The site on UPF0102 protein C8D92_10115, from Gammaproteobacteria, poses a problem of mixed chemistry. Hydrophobic side chains from a helix, a strand and nearby loops lie among polar and charged groups. A binder, here a nanobody, has to cover the former without stranding the latter away from water or a partner.

Target sequence: MTQQPREGRRQTGQAAEEAAERYLRRRGLRIVSRNFHCRGGEVDIIGYDEKQLVFVEVRYRGQGSLEGALESVTVRKQQRLIRAASWFLQRHRLWDTPCRFDVLAMTPGRIRRYRAQWIQNAFQVTD

Starting nanobody: QVQLQESGGGLVQAGGSLRLSCAASERLSSIFAMGWFRQGPGKEREFAAAIILRVDFTYYADSVKGRFTISRDNDKNTVYLQMNSLKPDDTAVYYCAASKKFIIAGVPRESNYKYWGQGTQVTVSS

The predicted pose of the binder on its target:
């Protein structure tokens, strides 16, 4: 559990967000939106992987919590992601664009770096 | 194998209202999206309205936005299409469709829906 002064938390959050964006960009994601909010929904990063629109939930955990970050995408969080994606697609008239939901798990690494794991298609319902 | 049964079609004067029902053979919680498509005389089938059941997010074709409302009743495994301010151009066979597939981006695309009802005729007279 983190104990943070207001300043420390804000600084850590910015660095973590920047690290998440760099990681995804280096792996080919063309980021088009950050911190998208709508009523009842939010998405941390939105971008294109080639022609596929990707909605990324970034999870930040303390050391040694990568597996916890993967398991912590709750039903409520999934619903918020679905709402935000639906709103984004409708607002931009992208309803013919293939899309998916990913999770990017970020944990502190050594030497002021983050260890990242990009889980593509982190949740879906199939026929 | 989702089976869908439409009802509520009929003849109505322009300006009037109708409510279509689509009963599913499964609980709505096992279905990702349900929607309504329509085919008017001499026209191709087109998207009218849909709902992502998991989050109650609704989509409407521009031609029906503001006049049609899609809703659901989980206890009856039924989705409704309330059609107000009907116009002769709304005359069509209305089909209920369902997908268990995660299709957020393709909700208005009929090829993403595996399960279809038989259709119900709506006729709007002048």
């Amino acid at each position: 559990m983190t104990q943070q002064p207001r300043e420390g938390r804000r600084q850590t959050g910015q660095a973590a967000e920047e690290a998440a964006e760099r990681y995804l960009r280096r792996r080919g994601l063309r980021i088009v939106s950050r911190n998208f909010h709508c009523r009842g929904g939010e998405v941390d990063i939105i971008g294109y992987d080639e022609k596929q629109l990707v909605f990324v939930e970034v999870r930040y955990r303390g050391q040694g919590s990568l597996e916890g970050a993967l398991e912590s995408v709750t039903v409520r969080k999934q619903q918020r992601l679905i709402r935000a994606a639906s709103w984004f697609l409708q607002r931009h008239r992208l309803w013919d664009t293939p899309c998916r939901f990913d999770v990017l798990a970020m944990t502190p690494g050594r030497i002021r770096r983050y260890r990242a794991q990009w889980i593509q298609n982190a949740f879906q319902v199939t026929d | 194998q989702v089976q869908l049964q439409e009802s509520g079609g009929g003849l109505v004067q322009a300006g009037g209202s109708l409510r279509l029902s689509c009963a599913a053979s499964e609980r709505l919680s096992s279905i990702f999206a349900m929607g309504w498509f329509r085919q008017g005389p001499g026209k191709e089938r087109e998207f009218a309205a849909a709902i992502i059941l998991r989050v109650d997010f609704t989509y409407y074709a521009d031609s029906v936005k503001g006049r049609f409302t899609i809703s659901r009743d989980n206890d009856k495994n039924t989705v409704y299409l309330q059609m107000n301010s009907l116009k002769p151009d709304d005359t069509a066979v209305y089909y209920c469709a369902a997908s268990k597939k995660f299709i957020i981006a393709g909700v208005p695309r009929e090829s993403n829906y595996k399960y279809w009802g038989q259709g119900t005729q709506v006729t709007v007279s002048s």

All structures and outcomes here come from computation, and none has been measured. Numbering is sequential along each chain and follows no antibody scheme. Each variant is compared with the working design, the best so far.

## Variant 1: positions 57 and 109

The swaps p.Phe57Gln/p.Arg109Asn greatly reduce predicted binding. In the starting nanobody, Phe57 in CDR2 rests against target Ser86, Trp87 and Gln90, while Arg109 in CDR3 forms a salt bridge with target Asp96. The variant cannot be placed reliably, and either loss could be responsible.

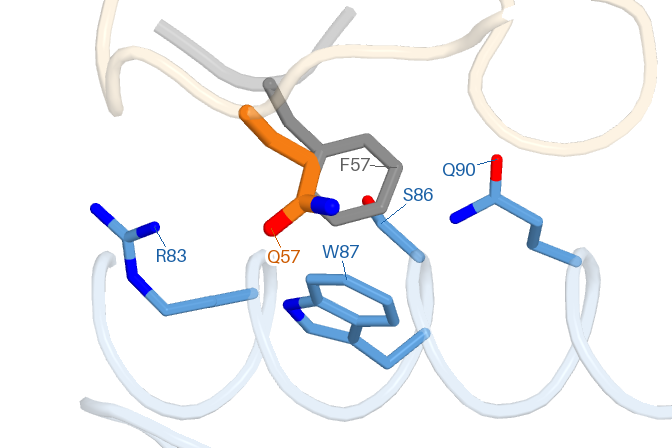
The swap p.Phe57Gln, old side chain gray and new orange, with target Ser86, Trp87 and Gln90 in blue. Here and below, any dashes link polar atoms that lie close in one sampled model; the discussion ignores those that don't recur across predictions.

## Variant 2: positions 54 and 58

With p.Arg54Tyr/p.Thr58Ala, the nanobody ranks better and becomes the working design. In CDR2, Arg54 only grazes the target, whereas Tyr54 lies against target Gln79 and Ile82, hydrogen-bonds to Gln78 and makes a backbone hydrogen bond with Gln79. Position 58 stays peripheral. Elsewhere, binder Tyr59 meets target Trp95 and binder Asp62 pairs with target Arg93, although binder Gly106 loses its backbone bond to Trp95. The gain therefore need not be local.

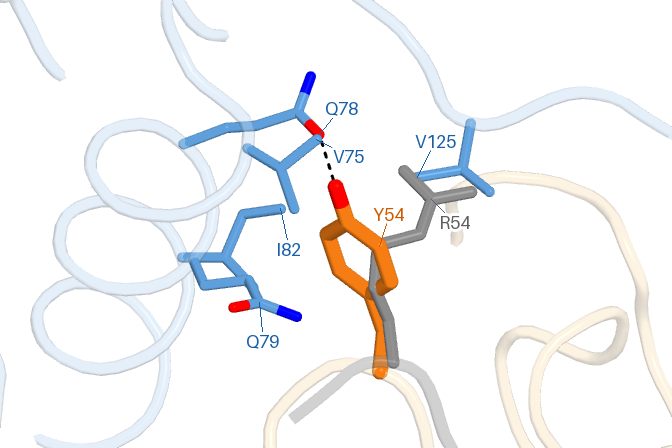
The swap p.Arg54Tyr beside target Gln78, Gln79 and Ile82.

## Variant 3: positions 32 and 100

The pair p.Phe32Ile/p.Lys100Thr gives a predicted loss. CDR1 residue 32 trades target Ile82 for Val125, CDR3 residue 100 stays marginal, and binder Tyr54 loses its bond to target Gln78. The smaller isoleucine may support the helix contacts less well.

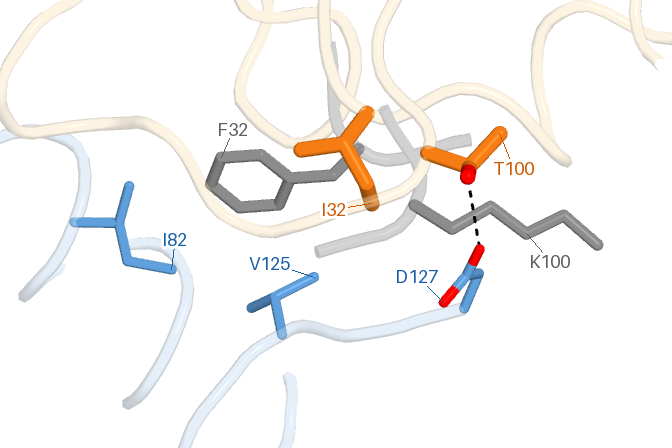
The swaps p.Phe32Ile/p.Lys100Thr near target Ile82, Val125 and Asp127.

## Variant 4: positions 55 and 106

After p.Val55Leu/p.Gly106Asn, the nanobody ranks far worse. Binder Val55 sits against target Gln79, Ile82 and Arg83, and binder Gly106 skims target Trp95. Larger residues might crowd the helix or strain CDR3, but no dependable pose shows which.

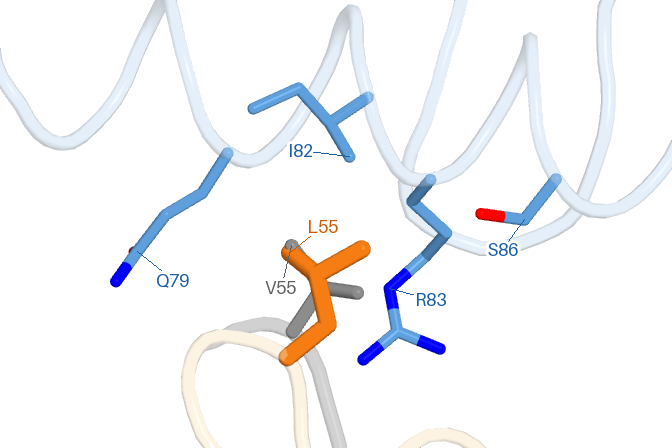
The swap p.Val55Leu with target Gln79, Ile82 and Arg83.

## Variant 5: positions 32 and 109

The swaps p.Phe32Val/p.Arg109Lys bring a large predicted loss. They alter the binder's contacts with target Ile82 and Asp96, respectively, and leave the pose uncertain. Keeping a positive charge at 109 is not enough in this combination.

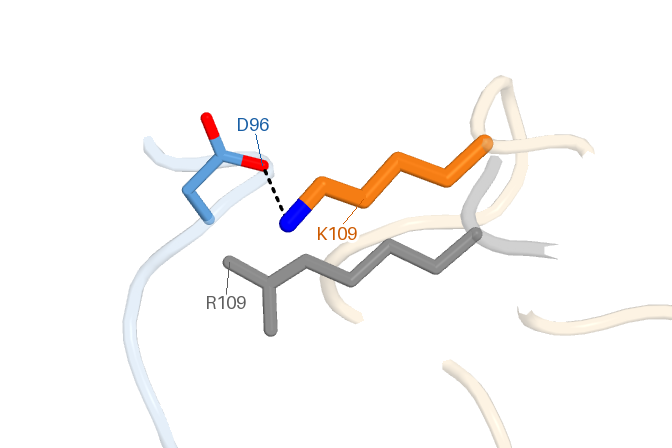
The swap p.Arg109Lys beside target Asp96.

## Variant 6: positions 57 and 109

Predicted binding is sharply reduced by p.Phe57Leu/p.Arg109Phe. The binder gives up both the ring against target Trp87 and the charge facing target Asp96, and no convincing complex emerges. Their separate costs remain unknown.

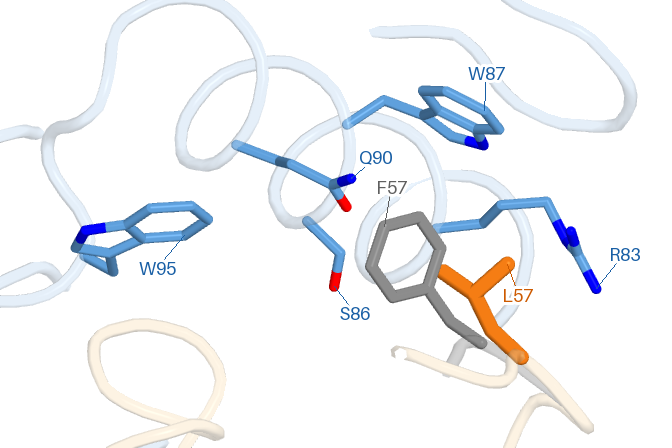
The swap p.Phe57Leu near target Ser86, Trp87 and Gln90.

## Variant 7: positions 102, 104 and 105

The CDR3 swaps p.Phe102Leu/p.Ile104Phe/p.Ala105Ser leave predicted binding essentially unchanged and are not kept. Leu102 retains target Ile82 and Val125 but loses Gln124, while Phe104 exchanges target Leu89 for Cys99. Ser105 adds a hydrogen bond to the backbone of target Thr97. Gains and losses may cancel.

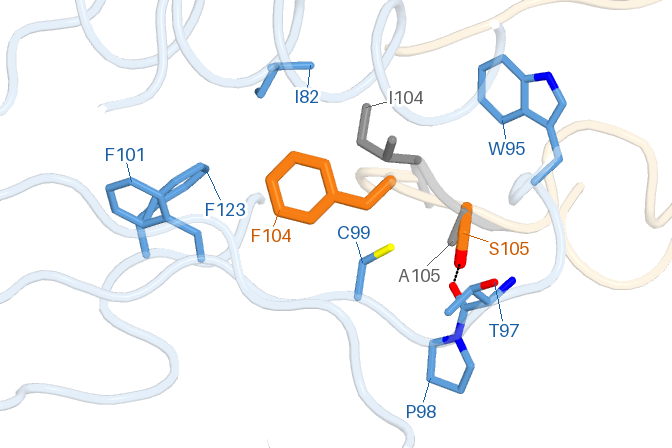
The swaps p.Ile104Phe/p.Ala105Ser with target Thr97, Cys99 and Phe101.

## Variant 8: positions 59, 104 and 105

Combining p.Tyr59Arg/p.Ile104Val/p.Ala105Ile ranks far worse. The original residues cover target Trp95, the Ile82, Leu89 and Phe101 patch, and Cys99, respectively. Added charge and redistributed bulk may suit this nonpolar surface poorly, though the new pose is too uncertain to tell.

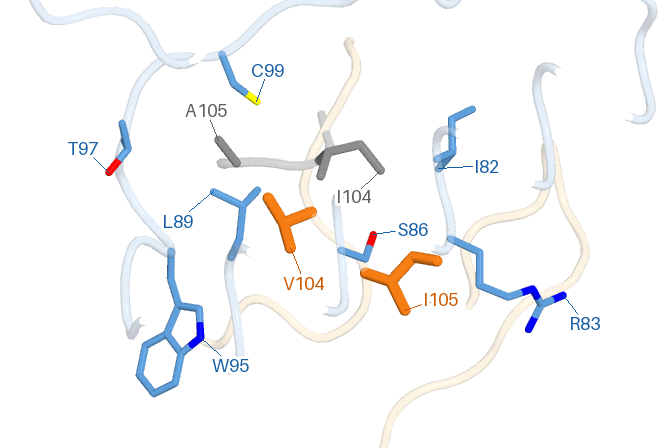
The swaps p.Ile104Val/p.Ala105Ile near target Ile82, Leu89 and Cys99.

## Variant 9: positions 105 and 107

The pair p.Ala105Ser/p.Val107Thr improves predicted binding and is carried forward. Binder Ala105 leans on target Cys99, whereas the serine hydroxyl bonds to the backbone of target Thr97. Binder residue 107 only brushes target Trp95 before and after. The new bond is a plausible cause, though threonine may contribute.

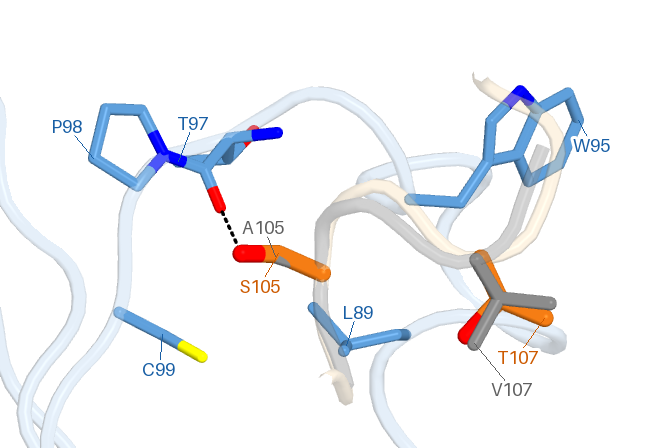
The swaps p.Ala105Ser/p.Val107Thr beside target Trp95, Thr97 and Cys99.

## Variant 10: positions 103 and 104

A predicted gain follows p.Ile103Gly/p.Ile104Leu, and both join the working design. Binder Leu104 keeps isoleucine's contacts with target Ile82 and Phe101 and adds Ala85, Ser86 and Leu89, so branching farther from the backbone may fit this patch better. Binder Ile52 also reaches target Trp95. Residue 103 makes no lasting contact, so any effect there is probably indirect.

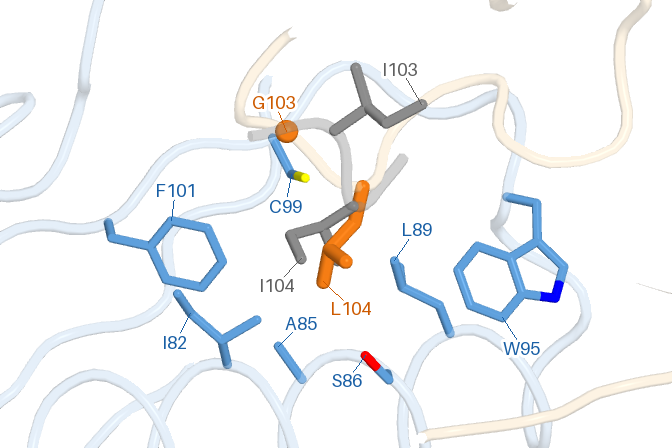
The swaps p.Ile103Gly/p.Ile104Leu with target Ala85, Leu89 and Phe101.

## Variant 11: positions 59 and 105

With p.Tyr59His/p.Ser105Ala, predicted binding is greatly reduced. Binder His59 stays against target Trp95 and hydrogen-bonds to it and Gln90, but Ala105 has no hydroxyl for the backbone of target Thr97. That loss may outweigh the new bonds, although histidine could carry its own cost.

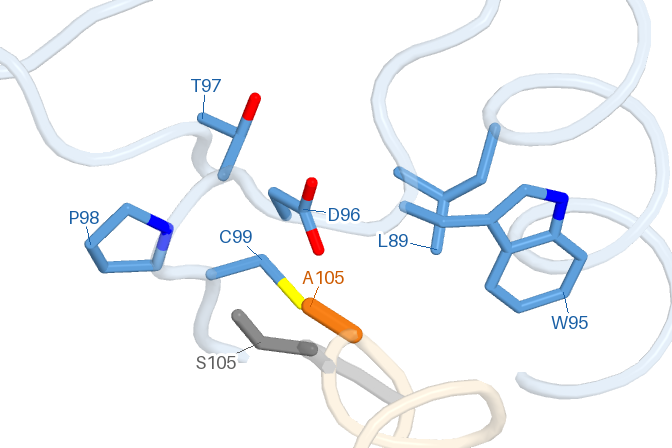
The swap p.Ser105Ala near target Trp95, Thr97 and Cys99.

## Variant 12: positions 54, 58 and 59

The set p.Tyr54Arg/p.Ala58Thr/p.Tyr59Thr ranks better and becomes the working design. Positions 54 and 58 revert, surrendering the hydrogen bonds of Tyr54, and binder Leu104 leaves target Ile82. Binder Thr59 still touches target Trp95, and its hydroxyl now bonds to Gln90. The shorter side chain may suit this spot well enough to offset the losses.

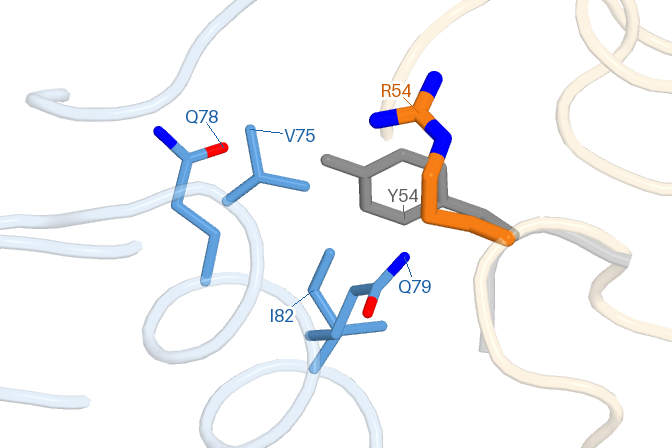
The swap p.Tyr54Arg beside target Gln78, Gln79 and Ile82.

## Variant 13: positions 55 and 108

The swaps p.Val55Met/p.Pro108Asn cause a large predicted loss. Compact Val55 fits against the target helix and rigid Pro108 against target Trp95. More flexible replacements may spoil either fit, but the variant has no trustworthy pose.

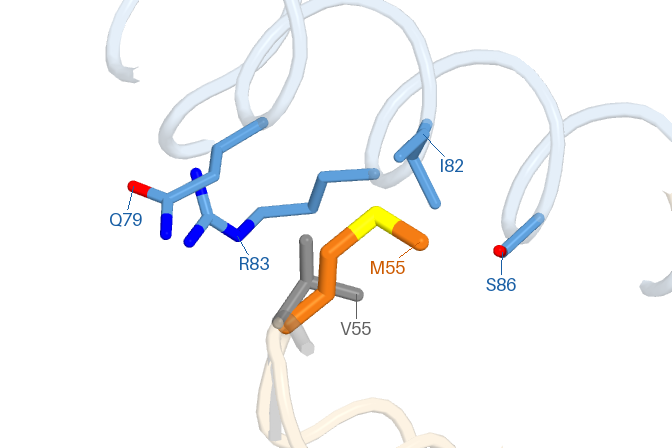
The swap p.Val55Met, laid onto the earlier design's pose, near target Gln79, Ile82 and Arg83.

## Variant 14: positions 59 and 112

Carrying p.Thr59Tyr/p.Asn112Gly, the nanobody ranks far worse. Tyr59 keeps contact with target Trp95 but lacks the bond to Gln90. Binder residue 112 stays off the interface, which points toward position 59, although glycine could also loosen CDR3.

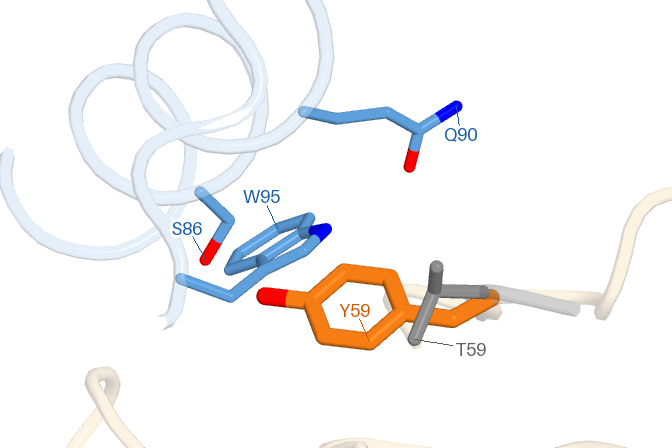
The swap p.Thr59Tyr with target Gln90 and Trp95.

## Variant 15: positions 54 and 105

Predicted binding is reduced by p.Arg54Lys/p.Ser105Trp. Binder residue 54 remains marginal. Trp105 spreads over target Thr97, Pro98 and Cys99 in place of serine's hydrogen bond, and binder Phe102 loses target Phe123. Bulk appears to be an incomplete substitute for that bond.

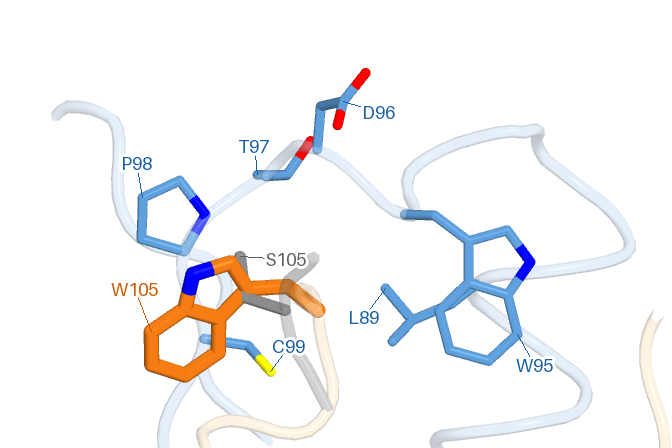
The swap p.Ser105Trp beside target Thr97, Pro98 and Cys99.

## Variant 16: positions 59, 104 and 107

The set p.Thr59Tyr/p.Leu104Phe/p.Thr107Val gives a steep predicted loss. Binder Phe104 leaves leucine's patch and merely grazes target Cys99, while Val107 draws back from target Trp95. Hydrogen bonds to target Gln90, Trp95 and Thr97 disappear, suggesting a broadly disturbed fit.

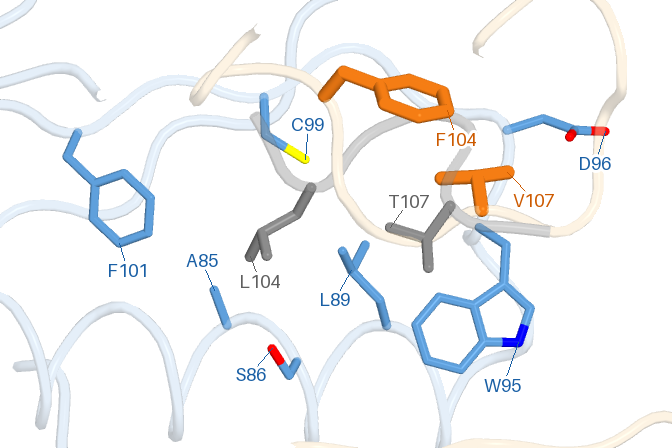
The swaps p.Leu104Phe/p.Thr107Val near target Leu89, Trp95 and Cys99.

## Variant 17: positions 33 and 54

After p.Ala33Ile/p.Arg54Tyr, predicted binding is about the same, so the working design stands. CDR1 residue 33 makes no lasting contact. Tyr54 regains its interactions with target Gln78, Gln79 and Ile82, and the contacts do not explain why no gain follows.

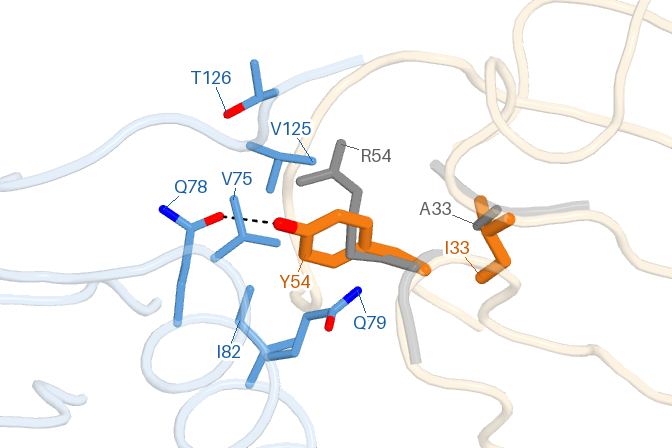
The swaps p.Ala33Ile/p.Arg54Tyr with target Gln78, Gln79 and Ile82.

## Variant 18: positions 104 and 107

The pair p.Leu104Phe/p.Thr107Val ranks far worse. Binder Phe104 adds target Ile82, Ser86 and Cys99 to leucine's contacts, and Val107 stays against target Trp95. However, binder Ser105 loses its bond to target Thr97, perhaps because the larger ring displaces the loop.

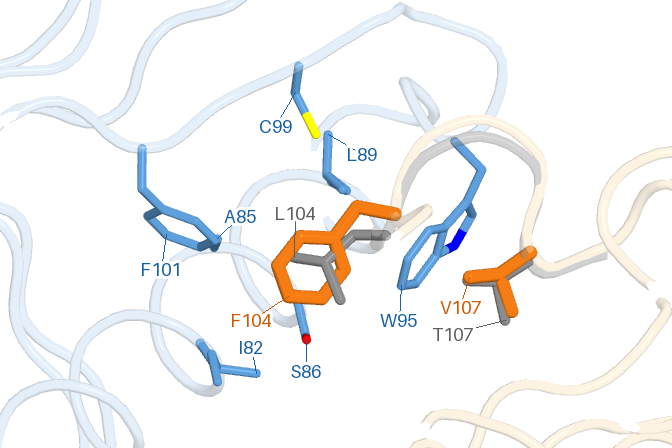
The swaps p.Leu104Phe/p.Thr107Val beside target Ile82, Trp95 and Phe101.

## What the target asks of a binder

The best design is variant 12, which ranks far better than the start and has a confidently modelled interface. Its net changes are p.Tyr59Thr/p.Ile103Gly/p.Ile104Leu/p.Ala105Ser/p.Val107Thr.

Final nanobody: QVQLQESGGGLVQAGGSLRLSCAASERLSSIFAMGWFRQGPGKEREFAAAIILRVDFTTYADSVKGRFTISRDNDKNTVYLQMNSLKPDDTAVYYCAASKKFGLSGTPRESNYKYWGQGTQVTVSS

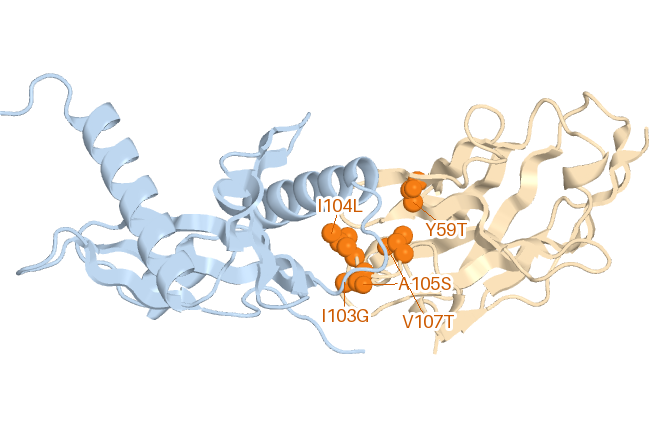
The final complex, target pale blue and binder pale orange, with side chains that differ from the start as orange spheres.

The predictions favor closely fitted hydrophobic side chains: binder Val55 and Phe57 along the target helix, and binder Phe102 and Leu104 around target Phe101. Binder Ile52, Thr107 and Pro108 gather on target Trp95, whose backbone bonds to binder Gly106. Small hydroxyl residues are favored at binder positions 59 and 105, facing target Gln90 and the Thr97 backbone, while binder Asp62 complements target Arg93.

The predictions argue against enlarging binder Val55, removing the ring at 57, or adding bulk at 104 or 105 that costs the serine's bond. Replacing binder Arg109 also looks risky, although it is not among the final contacts. Because every swap comes with others, these preferences are inferences, but they suggest that well-placed polar groups count for more here than extra contact alone.